User: The target is a bacterial helicase, possibly just one domain of it.
Target sequence: MPKLNTFDVVIRTGARGPGAAPKWSINGFVVDFEQSKGGTGPGETFEGTANPGSFPHTLLIRGPESGAWDIEEARITYFTQGDQPYAVRLGAVTLDADADLNIWYERPQKVFDV
Starting nanobody: EVQLQASGGGLVQAGGSLRLSCAASGRTDDIYVAAWFRQAPGKEREFVTAIFLLSGITSYTDSVKGRFTISRDNAKNTVYLEMNSLKPEDTAVYYCATQDISAFPSFNSAGVYDYWGQGTQVTVSS

Co-folded model of the target and the binder:
């Protein structure tokens, strides 16, 4: 993909969650979400928007520095230069200090249903 | 549940302008995307434009790019469609629709929208 201008995430937390807003990273650079609402505590839904304005080689939702984050569902909408917006749905995964959520291989699948 | 009220339609000459409104009430905190669709007589309902409410990012069908502008006022839970340089081909019933945060990845298909307003008629005379 040429350039990722913006992406949105909607992430639903299950039984365990850190409570604080997560971070994301692009090409190794860790960044806070620019706009957000909700949270990552148990049962909460987090909405965030990020504006990388760059060409991803890696793109991650970062695991919490301590404890576990049980993600029941994550939805990511990508706004790339020159293309229609594209969205994917990712199923359940648990993140922690050693596990991040990869939201970018060379091109995200158009639909991923759990 | 969400209720949507579309308004602002009317009769206008070609080249003219109209501004449509779509006011949302009820459980509006779960709305992720708002969109406008239109349906001309004898045709299928077609996607016109959408706005992602958190980011403000917009998408337009090709035939309206540069002429139509979607916008939002989050404080009023209202989405607007400003239509300029109107053509007779824009004559249709215009519907607003919303998709909540649990919806499917596609946003330009009518089937992924959970809530619909009643339409407002736009008629463009030559």
């Amino acid at each position: 993909m040429p350039k990722l201008n913006t992406f949105d995430v909607v992430i639903r937390t299950g039984a365990r969650g850190p409570g604080a807003a997560p971070k994301w990273s692009i090409n190794g650079f860790v960044v806070d979400f620019e706009q957000s609402k909700g949270g990552t505590g148990p049962g909460e839904t987090f909405e965030g928007t990020a504006n990388p304005g760059s060409f991803p080689h890696t793109l991650l939702i970062r695991g919490p520095e301590s404890g576990a984050w049980d993600i029941e569902e994550a939805r990511i909408t990508y706004f790339t230069q020159g293309d229609q917006p594209y969205a994917v749905r990712l199923g359940a995964v648990t993140l922690d200090a050693d596990a991040d959520l990869n939201i970018w291989y060379e091109r995200p699948q158009k639909v991923f249903d759990v | 549940e969400v209720q949507l009220q579309a308004s602002g339609g009317g009769l206008v000459q070609a080249g003219g302008s109209l501004r449509l409104s779509c006011a949302a009430s009820g459980r509006t905190d779960d709305i992720y995307v708002a969109a406008w669709f239109r349906q001309a007589p004898g045709k299928e309902r077609e996607f016109v434009t959408a706005i992602f409410l958190l980011s403000g990012i917009t998408s337009y069908t090709d035939s309206v790019k540069g002429r139509f502008t979607i916008s939002r006022d989050n404080a009023k839970n209202t989405v607007y469609l400003e239509m300029n340089s109107l053509k007779p081909e824009d004559t249709a019933v215009y519907y607003c629709a919303t998709q909540d945060i649990s919806a499917f990845p596609s946003f330009n298909s009518a089937g992924v929208y959970d809530y619909w307003g009643q339409g407002t008629q736009v008629t463009v005379s030559s």
What is the site like?

Advisor: It consists mostly of strands, along with a loop at target D83, Q84 and P85. Both chains are numbered sequentially, with no antibody numbering scheme. Every structure here, and every gain, loss or tie, is computed rather than measured.

User: For the first trial, classify the effect of F52W on binding as increased, decreased or unchanged.

Advisor: Greatly increased, by prediction. The starting binder has no reliable pose, whereas W52 in CDR2 settles against target T77, F79 and P85. The larger ring probably covers this mostly nonpolar patch well enough to anchor the binder. This variant becomes the reference.

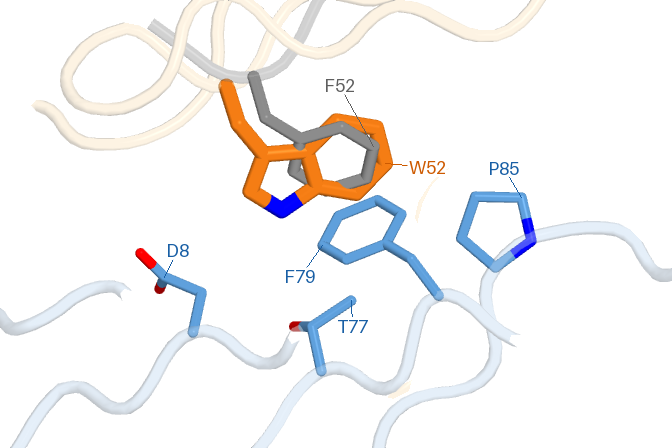
F52W beside target T77, F79 and P85, with the old side chain gray, the new one orange and target residues blue. In every panel, a dashed line is a polar contact in that particular model; some don't hold up in repeat predictions, and the text doesn't count them.

User: So if I introduce I57V+P105G, does binding go down?

Advisor: No, it is predicted to rise sharply. V57 in CDR2 keeps isoleucine's contacts with target T6 and F79. In CDR3, G105 gives up proline's packing on target A87 and V88, while binder F104 gains target R75. Glycine may let the loop settle better, though neither change is tested alone. Both join the reference.

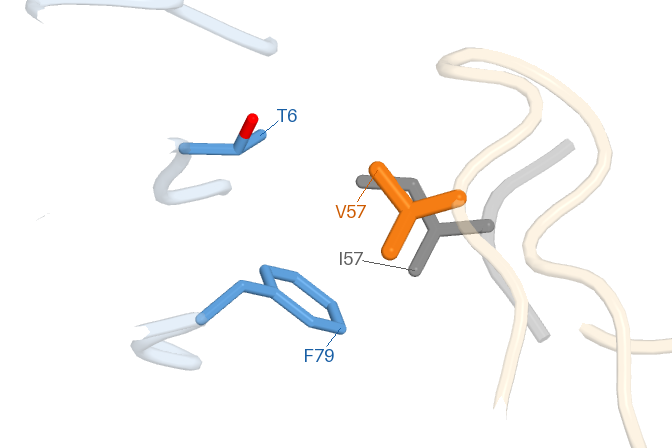
I57V beside target T6 and F79.

User: Comment on whether V57H+F104E favours or disfavours binding.

Advisor: It strongly disfavours predicted binding, so the reference stands. H57 keeps valine's contacts and adds a hydrogen bond to target T6. F104 lies against target E73, R75 and R89, but E104 packs only on R89 and brings a negative charge near E73. Repulsion and the missing ring are plausible causes, although H57 may contribute.

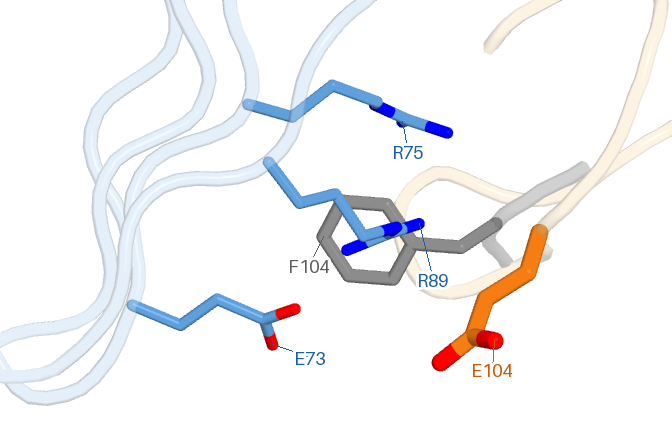
F104E with target E73, R75 and R89.

User: Would Y32N+I101F be a step backward?

Advisor: Yes, modelled binding worsens greatly, and both are dropped. Y32 in CDR1 hydrogen-bonds to target D8 and T77 and packs on V10 and its neighbours; the smaller N32 only hydrogen-bonds to target E47 and R75. In CDR3, F101 keeps target V10 but trades isoleucine's E47 contact and backbone bond to R75 for R12 and T45. Either change could spoil the fit.

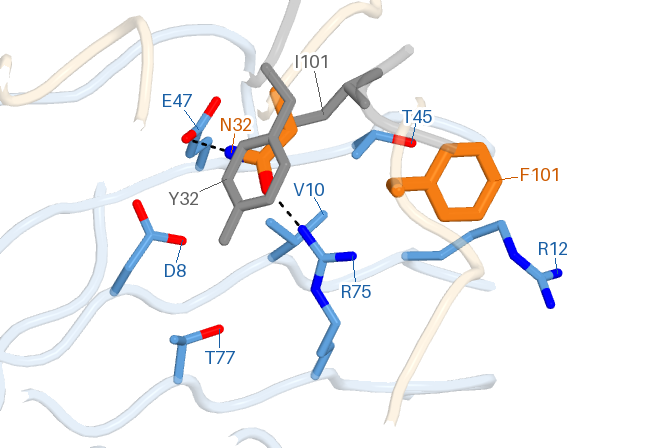
Y32N+I101F amid target D8, V10, R12, T45, E47, R75 and T77.

User: Is A103G+F107I an improvement or a regression over the reference?

Advisor: A large predicted regression, so neither is kept. Both sit in CDR3. I107 still meets target P85, as phenylalanine does, but G103 loses alanine's backbone hydrogen bond to target R75. Glycine might loosen this stretch, or the lost ring might matter.

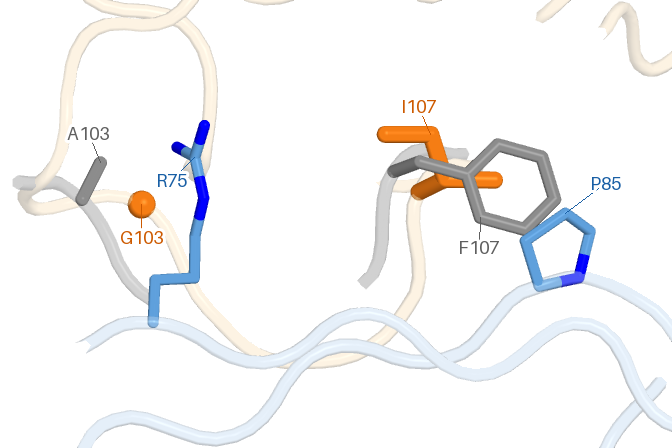
A103G+F107I near target R75 and P85, with the old binder laid onto the new pose.

User: Is binding enhanced by A103D+F104Y?

Advisor: No, it is essentially unaltered in the model, and the reference stays. D103 loses the backbone bond to target R75, but Y104 makes one instead, packing on target V10 and R75 while leaving E73 and R89. One bond may compensate for the other.

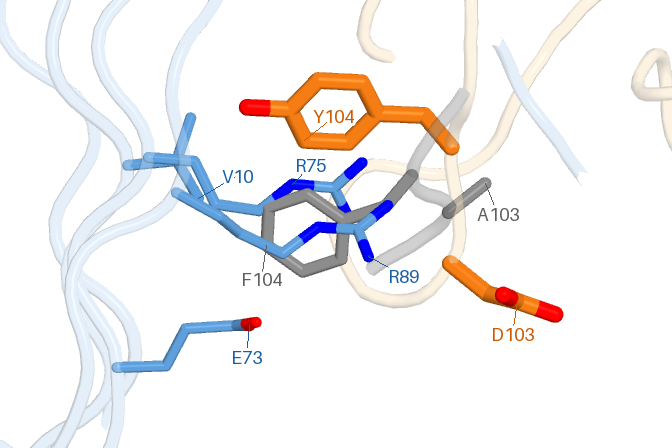
A103D+F104Y with target V10, E73, R75 and R89.

User: How would you classify the effect of Q99E?

Advisor: Predicted binding is about unchanged, so it is not adopted. Q99 in CDR3 only grazes target R75, whereas E99 forms a salt bridge with it. The pose shifts, and binder G105 gains a backbone bond with target A87, but binder D29 and Y32 lose hydrogen bonds to target K37 and D8, respectively. Gains and losses seem to cancel.

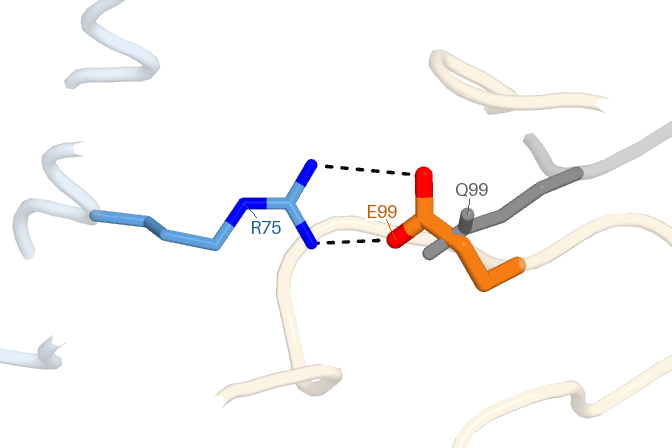
Q99E beside target R75.

User: If I introduce L54I+F107N, does binding go down?

Advisor: Yes, it is expected to drop steeply, and the reference holds. L54 in CDR2 lies across target Q35, S36, K37, E47 and T49, and binder F107 rests on target P85. The variant has no dependable pose, so contacts cannot show whether the altered branching or the loss of the ring is responsible.

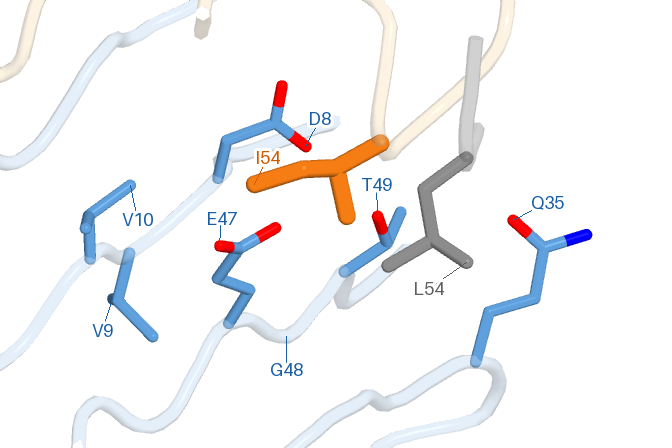
L54I near target V10, Q35, E47, G48 and T49.

User: Does Q99E+S106Y favour or disfavour binding?

Advisor: It favours binding in the prediction. E99 again bridges to target R75, and the pose shifts. S106 in CDR3 has no lasting contact, whereas Y106 packs on target Q84 and Y86. Since Q99E alone is neutral, the added ring probably supplies the gain, at least alongside E99. Both enter the reference.

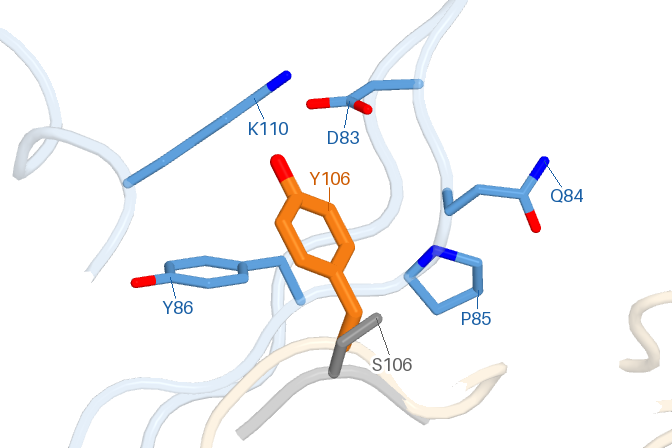
S106Y near target Q84, P85 and Y86, with the old binder laid onto the new pose.

User: Would E99Q+A103R be a step backward?

Advisor: Yes, predicted binding worsens, so both are discarded. The salt bridge to target R75 becomes a hydrogen bond from Q99, and R103 loses alanine's backbone bond to that same arginine. A weaker hold on R75 is a likely reason, but the changes cannot be separated.

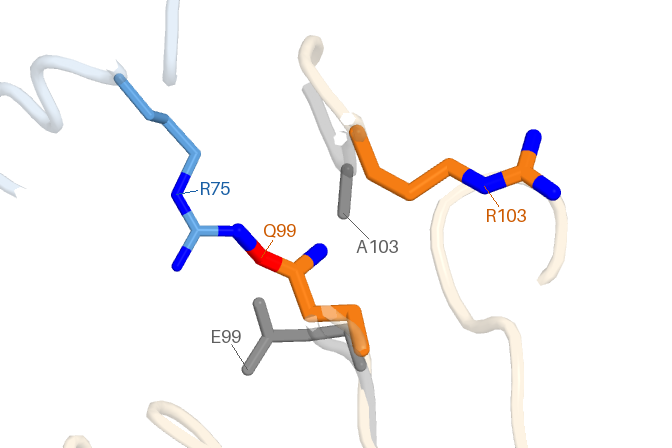
E99Q+A103R around target R75.

User: Is S59A an improvement or a regression?

Advisor: Neither; it is computed to perform on par. Serine and alanine at this CDR2 position both touch target P85, suggesting that the hydroxyl adds little. The reference keeps S59.

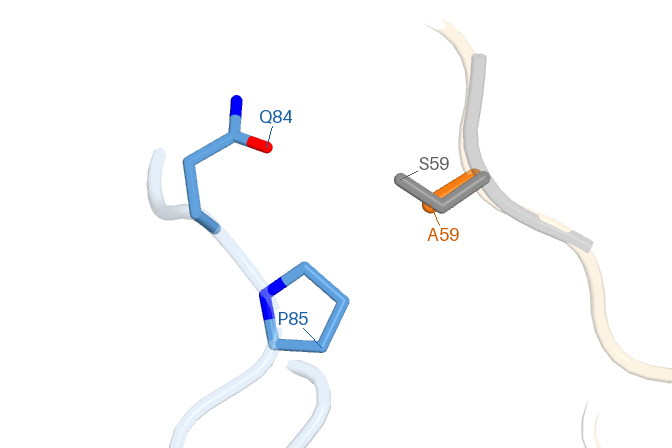
S59A beside target Q84 and P85.

User: Is binding enhanced by Y32R?

Advisor: No, the model has it diminished, and Y32 stays. Tyrosine packs on target V10 and E47. Arginine gains a salt bridge with E47, but loses V10 and approaches the positive target K37. Nonpolar cover seems worth more here than an ion pair, which also fits the earlier Y32N pair.

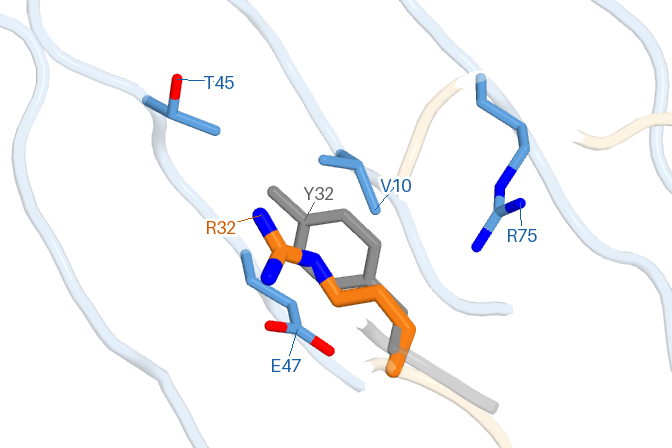
Y32R with target V10, T45, E47 and R75.

User: Classify the effect of G105Y.

Advisor: Predicted binding is greatly decreased, so glycine remains. In the reference, G105 pairs backbone to backbone with target A87. Y105 loses that bond and touches target P108 instead, while binder L54 loses target Q35 and S36. A side chain here probably obstructs the close approach of the backbones.

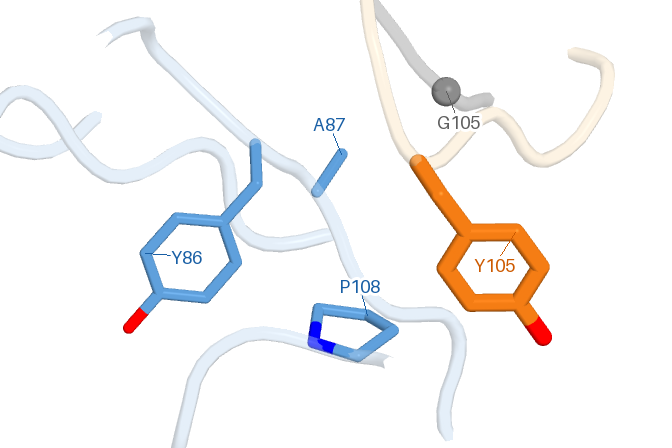
G105Y near target Y86, A87 and P108.

User: If I introduce G105M+Y106L, does binding go down?

Advisor: Yes, it falls sharply in the model, and neither is retained. M105 loses the backbone bond to target A87, and L106 loses tyrosine's packing on target Q84 and Y86; both merely brush A87. This fits a preference for glycine followed by a ring, without showing which matters more.

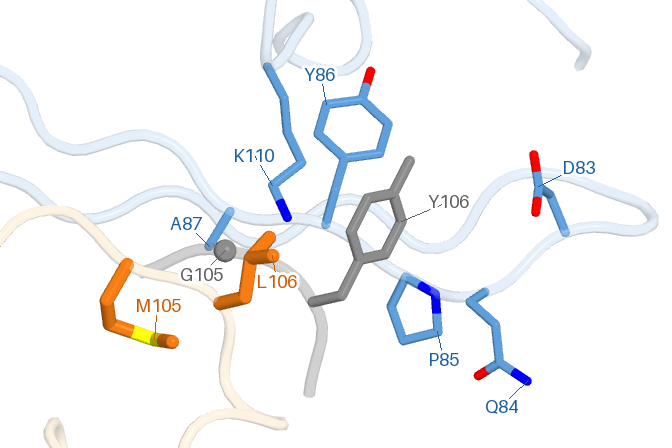
G105M+Y106L along target D83 to A87.

User: Comment on whether S102D+Y106S favours binding.

Advisor: It heavily disfavours computed binding, leaving the reference intact. S102 in CDR3 hardly reaches target E73 and R89, and D102 places a like charge near E73. S106 gives up the ring's packing on target Q84 and Y86, and binder F107 loses its backbone bond with target P85. Repulsion and lost packing may both count.

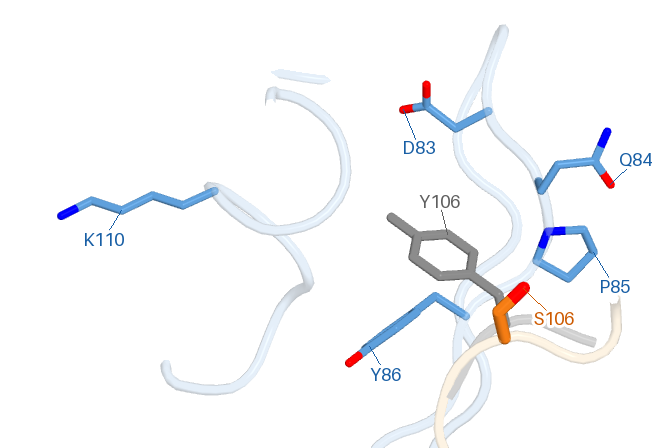
Y106S near target Q84, P85 and Y86.

User: Would S102T+Y106R be a step backward?

Advisor: Yes, binding is predicted to worsen, so neither is taken up. T102, like serine, only skims target E73 and R89. R106 keeps target Y86, forms a salt bridge with D83 and hydrogen-bonds to the Q84 backbone. However, binder F107 loses its backbone bond with target P85, and binder N108 leaves target Q84. The new polar contacts apparently fail to compensate, though T102 may share the cost.

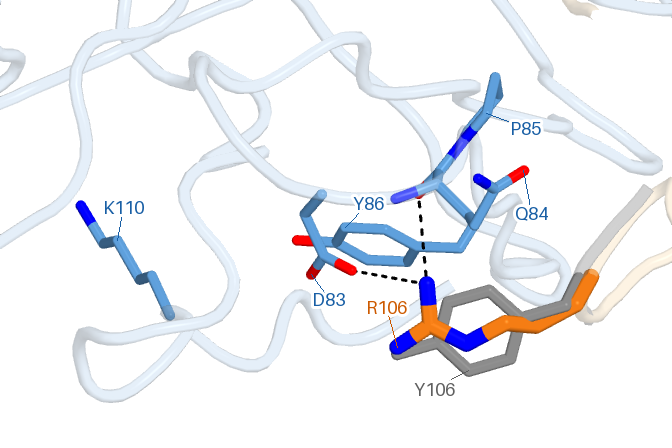
Y106R with target D83, Q84 and Y86.

User: Is D100T an improvement or a regression?

Advisor: Neither; predicted binding is on par, and D100 stays. Both residues at this CDR3 position bond to target R75 through the backbone, which probably explains why the side chain matters little.

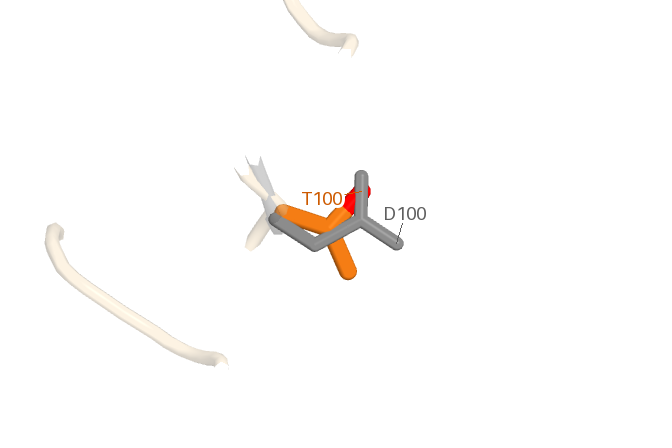
D100T, with no target residue close enough to be drawn.

User: Which design is best overall, and what does this target want?

Advisor: The best is F52W+I57V+Q99E+P105G+S106Y, with a confidently modelled interface and predicted binding far better than the start.
Final sequence: EVQLQASGGGLVQAGGSLRLSCAASGRTDDIYVAAWFRQAPGKEREFVTAIWLLSGVTSYTDSVKGRFTISRDNAKNTVYLEMNSLKPEDTAVYYCATEDISAFGYFNSAGVYDYWGQGTQVTVSS

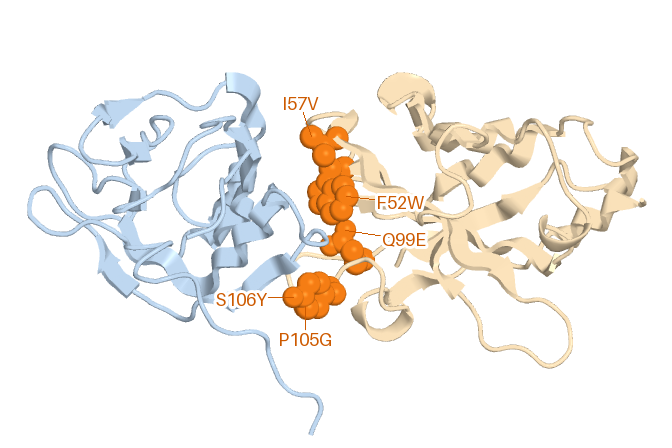
The final complex, with the target pale blue, the binder pale orange and the changed side chains as orange spheres.

The predictions favour aromatic cover: binder W52 over target T77, F79 and P85, binder Y32 over target V10 and E47, and binder Y106 against target Q84 and Y86. They also favour glycine at binder 105, whose backbone pairs with target A87. Target R75 is held by the backbones of binder D100 and A103 and by a salt bridge from binder E99, a change that is neutral alone.

On weaker evidence, from paired changes, the binder does best keeping L54, V57, I101, F107 and a ring at 104. Binder positions 59 and 100 tolerate the small substitutions tried.

The predictions argue against bulk at binder 105, acidic side chains at binder 102 or 104 near target E73, and trading the ring at binder 32 or 106 for a salt bridge.